User: This nanobody is designed against S-adenosylmethionine decarboxylase. How does it sit on its target?

Target: MKNIAPEIFRQRLMVEGFYTITVTREKLDTYLRELAQHLELKIYGDPIIFSPASGMGKEENQGFDAFVPLIDSGISAYVWSAHKFFSIVIYTCKGFDEGKAIAYTKDFFKTTVDVEMMSF

Starting design: QVQLVESGGGLVQAGGSLRLSCAASGITVSSYPMAWYRQDPGKQRALVARILKKGQTLYDDSVKGRFTISRDNAKNTVHLQMNSLKPEDTAVYYCNALDLEVFKSYWGQGTQVTVSS

Folding the sequences together gives this model.
């Protein structure tokens, strides 16, 4: 990927995988807040969590679309409950420890199989 | 076009065993997360077992130690070995392939498993 604005610092990490826990709105809210805290990223507002299952009625669409605004950008999360799949993106204008992000995410979701990750 | 065809269901007594098979066409089973789901009457499909591209497996707690998911790449099939069956394992069992590149999943027609007491 070409860096068209090298003077503007950006760090971006995607982590995704299969979880073993039951994910609820409350757990996802906790995850987003605690992840930000672990990475020393300051939250700008409360996590926004939307559940398409309530509006669509289809098993395949059960899950959550979530975002927590940070002072230095944001964290988005997608949970696809039908497949016990999570995908998160951390996008910041402030540096963060990717190892901490991956380790905390694996621990929170109690993954027993490998996660996939990409810095971009 | 992707097609998944389950077989091996039937009636079995509690404590018995069954082996389910899923024959795939239109996809290569080693290239996708493959899974078995089951659907109890009046409920949504629930994950039973999943096998990832690299061979890692995961199981619902209710079947751990009794069920084993496996893959035969040469025959392009996925299997579910079900041992120590209980009446609560009675369900329609579905094979699933998950394509995360396009956010699609593919389902078979289902095979009925009935466990009598």
């Amino acid at each position: 990927m070409k860096n068209i604005a090298p003077e503007i610092f950006r760090q971006r990490l995607m982590v995704e995988g299969f979880y073993t826990i039951t994910v609820t709105r409350e757990k996802l809210d906790t995850y987003l807040r605690e992840l930000a805290q672990h990475l020393e990223l300051k939250i700008y507002g409360d996590p926004i969590i939307f559940s398409p299952a309530s509006g669509m009625g289809k098993e395949e669409n059960q899950g959550f679309d979530a975002f927590v605004p940070l002072i230095d950008s944001g964290i988005s999360a997608y949970v696809w409950s039908a497949h016990k799949f999570f995908s998160i993106v951390i996008y910041t204008c402030k540096g963060f420890d990717e190892g901490k992000a991956i380790a905390y995410t694996k621990d929170f979701f109690k993954t027993t199989v490998d996660v996939e990750m990409m810095s971009f | 076009q992707v097609q998944l065809v389950e077989s091996g269901g039937g009636l079995v007594q509690a404590g018995g065993s069954l082996r389910l098979s899923c024959a795939a066409s239109g996809i290569t089973v080693s290239s996708y997360p493959m899974a078995w789901y089951r659907q109890d009457p009046g409920k949504q499909r629930a994950l039973v077992a999943r096998i990832l591209k690299k061979g890692q497996t995961l199981y619902d707690d209710s079947v751990k130690g009794r069920f084993t998911i496996s893959r035969d790449n040469a025959k392009n099939t996925v299997h579910l070995q079900m041992n120590s069956l209980k009446p609560e394992d009675t369900a329609v069992y579905y094979c699933n392939a998950l394509d995360l590149e396009v956010f699609k999943s593919y389902w078979g027609q289902g095979t009925q498993v009935t466990v009598s007491s």

Expert: Numbering runs sequentially along each chain, without an antibody scheme. Binder Pro33 in CDR1 and Arg50, Leu52 and Leu58 in CDR2 cover a patch formed by target Phe18 and Val113. CDR3 rests against target Trp80, His83 and Phe85, while the framework reaches target Glu59 and Lys84. All structures and outcomes here are computed predictions, untested by experiment. Each round starts from the best design so far, the reference.

User: What does Leu58Met + Asn96Leu do?

Expert: Binder Leu58 lies against target Val113, and Asn96 only grazes target His83. The variant ranks higher and becomes the reference. Met58 adds contact with target Phe18, and Leu96 settles against target His83. Fuller nonpolar packing probably helps, though neither change is isolated.

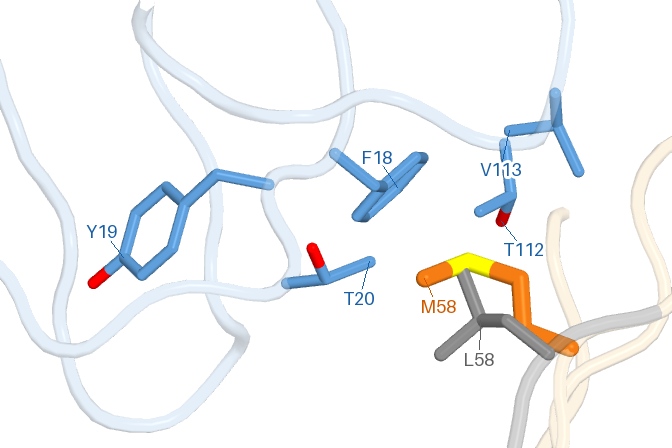
Leu58Met near target Phe18 and Val113, with the old side chain gray, the new one orange and target residues blue. These views use one predicted model apiece and draw its polar contacts as dashes; the text counts only contacts that most of the models share.

User: And Leu98His + Phe103Leu?

Expert: Binder Leu98 touches target Phe18, Trp80 and His83, while Phe103 meets target Tyr78, Trp80 and Phe85. Predicted binding is much weaker, so the reference stays. No reliable placement emerges. A polar histidine and a smaller leucine may cover this aromatic surface poorly.

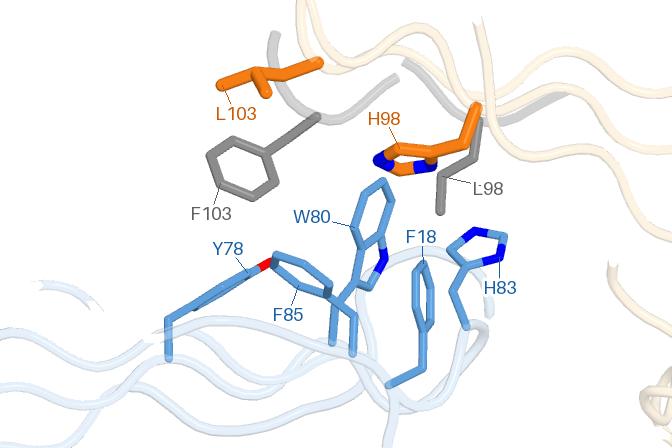
Leu98His + Phe103Leu overlaid on the reference pose, with target Phe18, Tyr78, Trp80, His83 and Phe85.

User: What about Thr57Ala + Ser105Phe?

Expert: Binder Thr57 brushes target Val113, and Ser105 hydrogen-bonds to target Glu60. This pair ranks far lower, and its position on the target is uncertain. Phenylalanine cannot replace serine's hydrogen bond and may be too bulky here, though the alanine could also contribute.

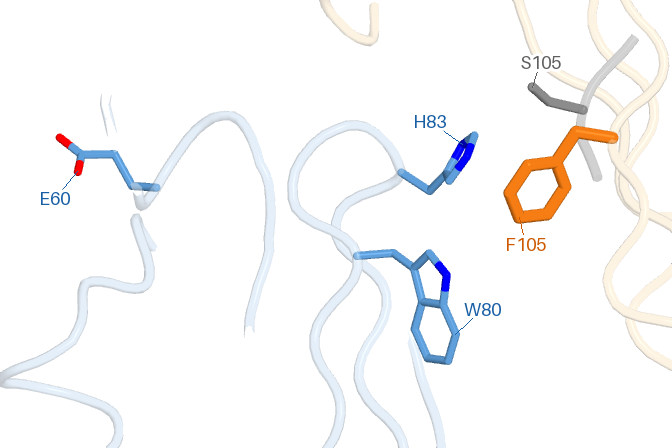
Ser105Phe beside target Glu60, Trp80 and His83.

User: How does Leu52Val + Val102Ile fare?

Expert: Binder Leu52 sits on target Phe18 and Val113, whereas Val102 has no consistent partner. Predicted binding is stronger, and both changes carry forward. Val52 keeps the same partners and Ile102 still has none, so their contacts leave the gain unexplained. Elsewhere, binder Gln44 recovers a hydrogen bond to target Gln62 that is lost in the first round.

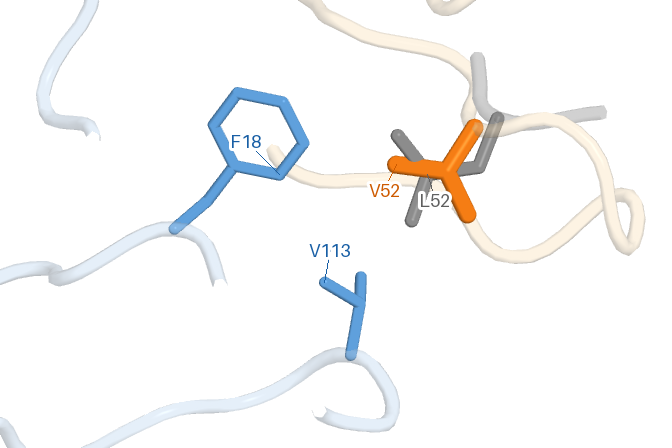
Leu52Val beside target Phe18 and Val113.

User: What happens with Pro33Lys + Val52Ala + Leu96Phe + Phe103His?

Expert: Binder Pro33 and Val52 share target Phe18, with Val52 also touching target Val113. Leu96 meets target His83, and Phe103 target Tyr78 and Trp80. The design ranks far lower, with no dependable binding geometry. Putting charged or polar groups against aromatic rings while resizing other side chains plausibly spoils the fit.

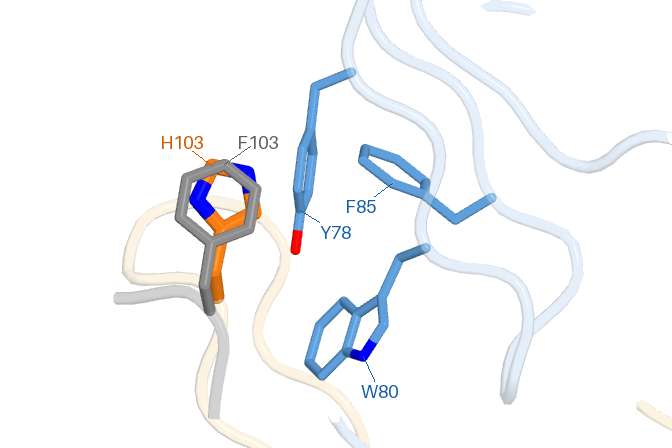
Phe103His overlaid on the reference pose, with target Tyr78, Trp80 and Phe85.

User: And Met58Asn + Leu100Val?

Expert: Binder Met58 spans target Phe18 and Val113, and Leu100 leans on target Phe85. Much weaker binding is predicted, and the arrangement is unresolved. Both replacements are shorter and asparagine is polar, so hydrophobic coverage may suffer at either site.

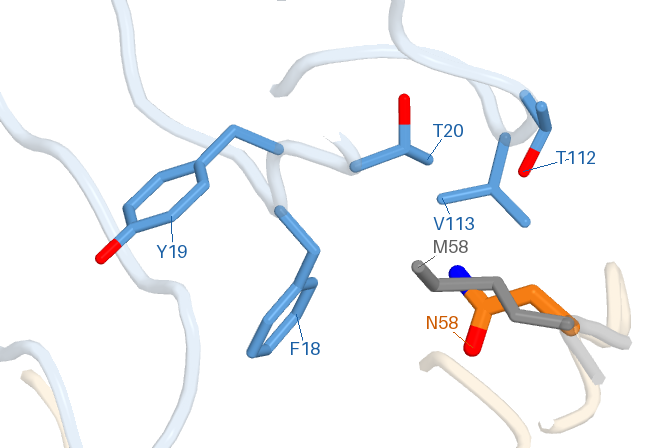
Met58Asn near target Phe18, Thr20 and Val113.

User: What comes of Leu96Trp + Phe103Leu?

Expert: Binder Leu96 contacts target His83, and Phe103 contacts target Tyr78 and Trp80. The variant ranks far lower and cannot be placed reliably. Tryptophan may crowd its site. Phe103Leu now appears in two large losses, which makes it suspect, although it never appears alone.

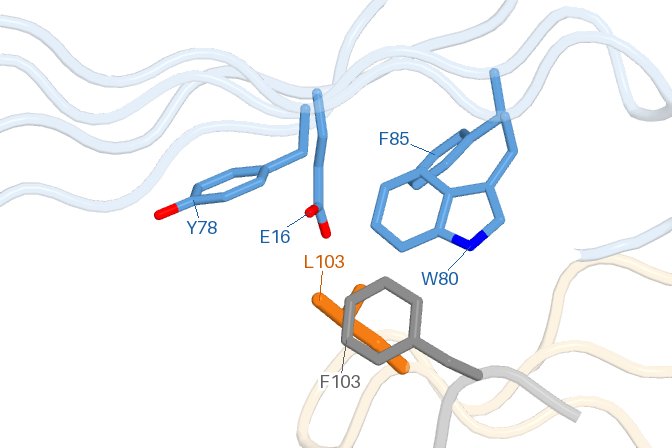
Phe103Leu among target Glu16, Tyr78, Trp80 and Phe85.

User: What about Tyr32Val + Val52Ile + Lys54Asn + Phe103Met?

Expert: Binder Tyr32 has no stable contact, Val52 touches target Phe18 and Val113, Lys54 forms salt bridges with target Asp114 and Glu116, and Phe103 meets target Tyr78 and Trp80. This combination ranks higher and is the new reference.

Val32 remains without a steady partner, Ile52 covers the same patch, and Asn54 hydrogen-bonds to target Asp114. Met103 reaches target Phe85 as well as Tyr78 and Trp80. Its flexible chain may mould itself to those rings, but the credit belongs to the set.

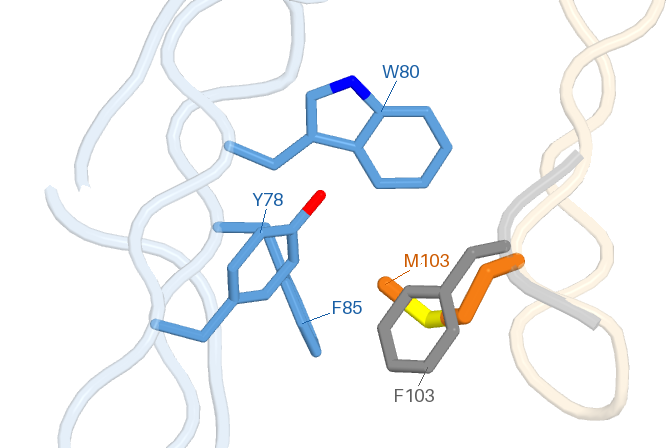
Phe103Met beside target Tyr78, Trp80 and Phe85.

User: How does Thr57Tyr + Leu98Phe compare?

Expert: Binder Thr57 skims target Val113, and Leu98 nestles among target Phe18, Trp80 and His83. Predicted binding is far weaker. Tyr57 still makes only glancing contact, Phe98 trades target Trp80 for Phe85, and binder Met103 loses target Tyr78. The larger ring may displace CDR3, a cost that a new hydrogen bond from binder Ser105 to target His83 apparently does not offset.

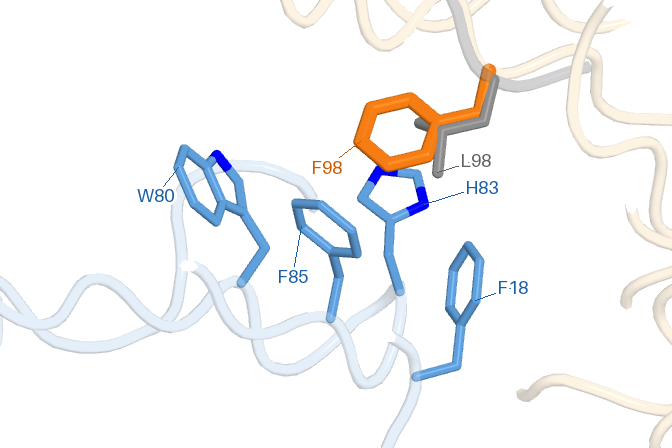
Leu98Phe among target Phe18, Trp80, His83 and Phe85.

User: And Ile52Leu + Asn54Lys + Ile102Val + Met103Phe?

Expert: Binder Ile52 covers target Phe18 and Val113, Asn54 bonds to target Asp114, Ile102 lacks a regular partner, and Met103 touches target Tyr78, Trp80 and Phe85. The result ranks far lower.

Leu52 keeps its partners, Lys54 forms a salt bridge with target Glu116, Val102 stays unengaged, and Phe103 misses target Phe85. Binder Leu100 gains target Trp80, but Leu47 loses target Lys84. A salt bridge evidently does not guarantee a better design.

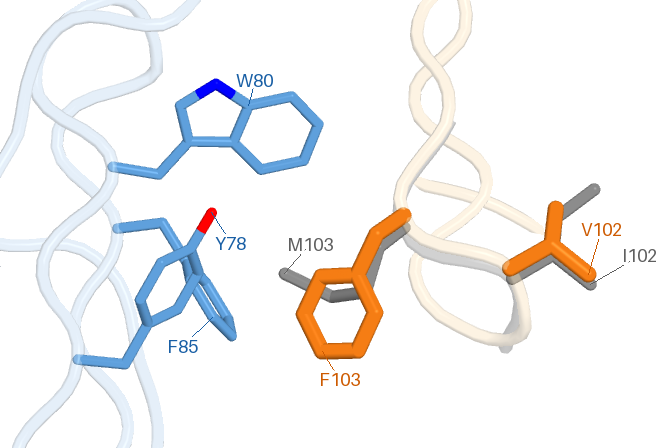
Ile102Val + Met103Phe with target Tyr78, Trp80 and Phe85.

User: What does Ile52Leu + Met103Phe do by itself?

Expert: Binder Ile52 again starts on target Phe18 and Val113, and Met103 on target Tyr78, Trp80 and Phe85. The pair ranks lower. Both replacements retain those partners, though binder Leu47 loses target Lys84, suggesting a difference in fit. The previous round's larger drop implies that Asn54, Ile102 or both also help the binder.

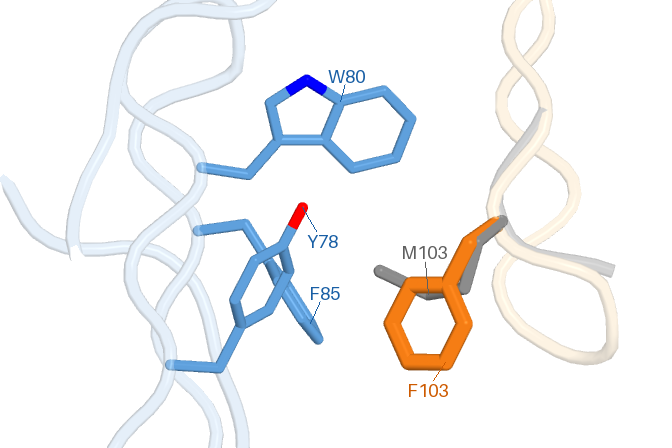
Met103Phe against target Tyr78, Trp80 and Phe85.

User: What about Arg50His + Thr57Trp + Met58Val + Leu100Met?

Expert: Binder Arg50 lies on target Phe18 and hydrogen-bonds to the backbone of target His83. Thr57 grazes target Val113, Met58 covers target Phe18 and Val113, and Leu100 meets target Phe85. Modelled binding is much weaker, with no trustworthy placement. Histidine and valine may lack the reach of arginine and methionine, but the causes cannot be separated.

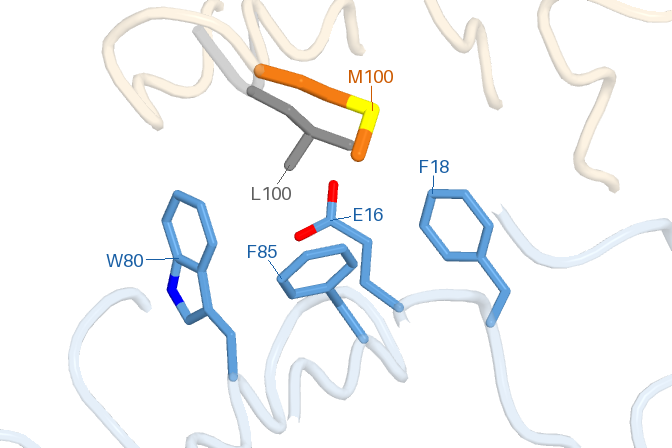
Leu100Met overlaid on the reference pose, with target Glu16, Phe18, Trp80 and Phe85.

User: How does Leu98Ile + Ser105Asp turn out?

Expert: Binder Leu98 touches target Phe18, Trp80 and His83, and Ser105 bonds to target Glu60. This variant ranks far lower. It also docks differently: Ile98 meets target Lys84, while Asp105 hydrogen-bonds to target Thr22 and forms a salt bridge with target Lys84. Repulsion between the aspartate and target Glu60 may disfavor the original arrangement.

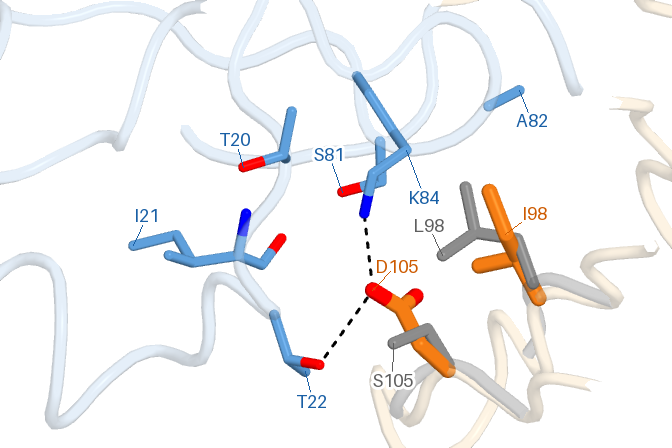
Leu98Ile + Ser105Asp near target Thr22 and Lys84, with the reference overlaid on the variant's pose.

User: And Arg50Gln + Ile52Gln + Leu98Thr + Leu100Val?

Expert: Binder Arg50, Ile52 and Leu98 surround target Phe18 and between them reach target Trp80, His83 and Val113. Leu100 touches target Phe85. Predicted binding is far weaker, and no clear docking emerges. Shorter or more polar side chains probably strip away much of the central hydrophobic packing.

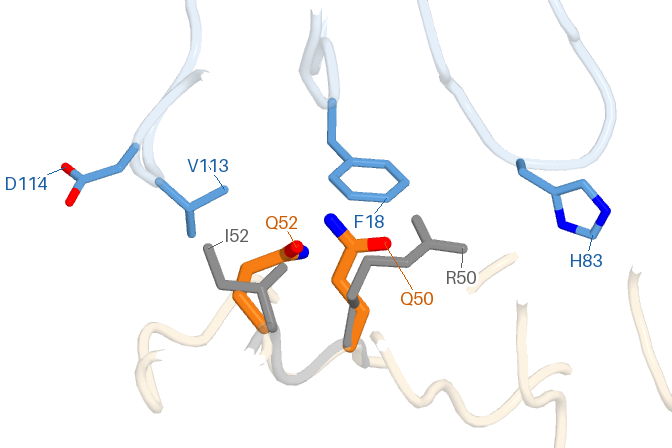
Arg50Gln + Ile52Gln overlaid on the reference pose, with target Phe18, His83, Val113 and Asp114.

User: What happens with Ile52Pro + Leu96Val + Met103Glu + Ser105Pro?

Expert: Binder Ile52 contacts target Phe18 and Val113, and Leu96 target His83. Met103 lies against target Tyr78, Trp80 and Phe85, and Ser105 bonds to target Glu60. The design ranks much lower, its placement uncertain. Prolines may distort the backbone, and glutamate would bring a charge into an aromatic patch.

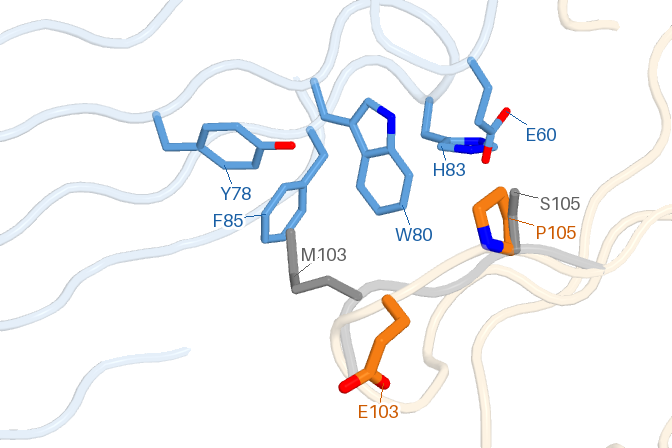
Met103Glu + Ser105Pro overlaid on the reference pose, with target Glu60, Tyr78, Trp80 and Phe85.

User: What about Ile52Leu + Met58Ile?

Expert: Both original binder residues rest on target Phe18 and Val113. Far weaker binding is predicted. The replacements keep those partners, and binder Leu47 loses target Lys84, which hardly explains so large a drop. Shape may matter, since isoleucine branches near the backbone while methionine is long and unbranched.

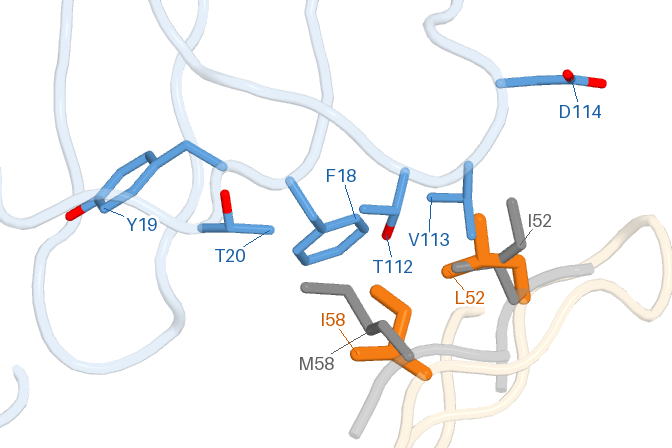
Ile52Leu + Met58Ile near target Phe18, Thr20 and Val113.

User: And Met58His + Leu96Thr?

Expert: Binder Met58 covers target Phe18 and Val113, and Leu96 touches target His83. The ranking is about level, so the reference stays. His58 shifts to target Thr20 and Thr112, hydrogen-bonding to the latter, and Thr96 keeps target His83. Binder Ser105 gains contact with target Trp80 and a hydrogen bond to target His83. These new interactions may compensate for lost hydrophobic packing.

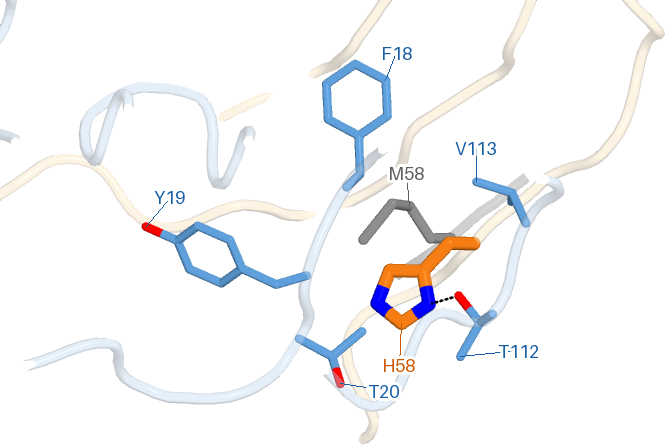
Met58His among target Phe18, Thr20, Thr112 and Val113.

User: Which design is best overall?

Expert: It is the reference from round eight, which ranks far higher than the start and has a confidently predicted interface. It carries Tyr32Val + Leu52Ile + Lys54Asn + Leu58Met + Asn96Leu + Val102Ile + Phe103Met.

Final design: QVQLVESGGGLVQAGGSLRLSCAASGITVSSVPMAWYRQDPGKQRALVARIIKNGQTMYDDSVKGRFTISRDNAKNTVHLQMNSLKPEDTAVYYCLALDLEIMKSYWGQGTQVTVSS

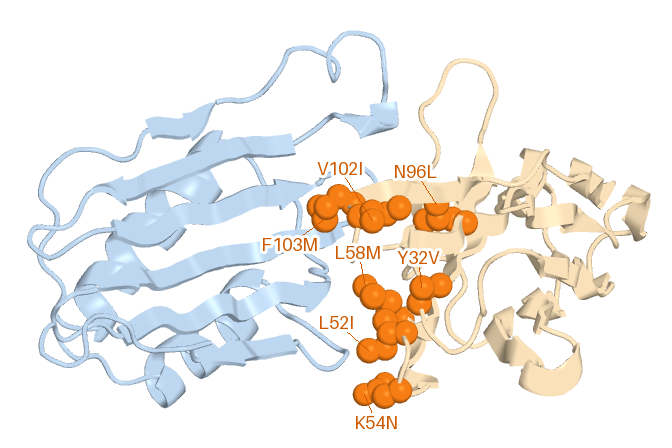
The final complex, with the target pale blue, the binder pale orange and side chains that differ from the start as orange spheres.

User: What does this target want from a binder?

Expert: The predictions favor well-fitted nonpolar side chains over two adjoining patches. Binder Pro33, Ile52 and Met58 cover the target's Phe18 and Val113 patch, while binder Leu96, Leu98, Leu100 and Met103 cover target Tyr78, Trp80, His83 and Phe85. Around them, hydrogen bonds link binder Tyr37 and Arg50 to the target backbone, binder Asn54 and Gln56 to target Asp114, and binder Ser105 to target Glu60.

Because changes always come in groups, preferences at single positions are inferences. On the binder, the predictions favor keeping leucine at 98 and 100 and a small, neutral hydrogen-bonding residue at 105. They argue against large rings at 96, leucine or polar residues at 103, and new prolines. Polarity appears tolerable where it finds a partner, as with His58 alongside Thr96, whereas even swaps between similar hydrophobic residues can be costly.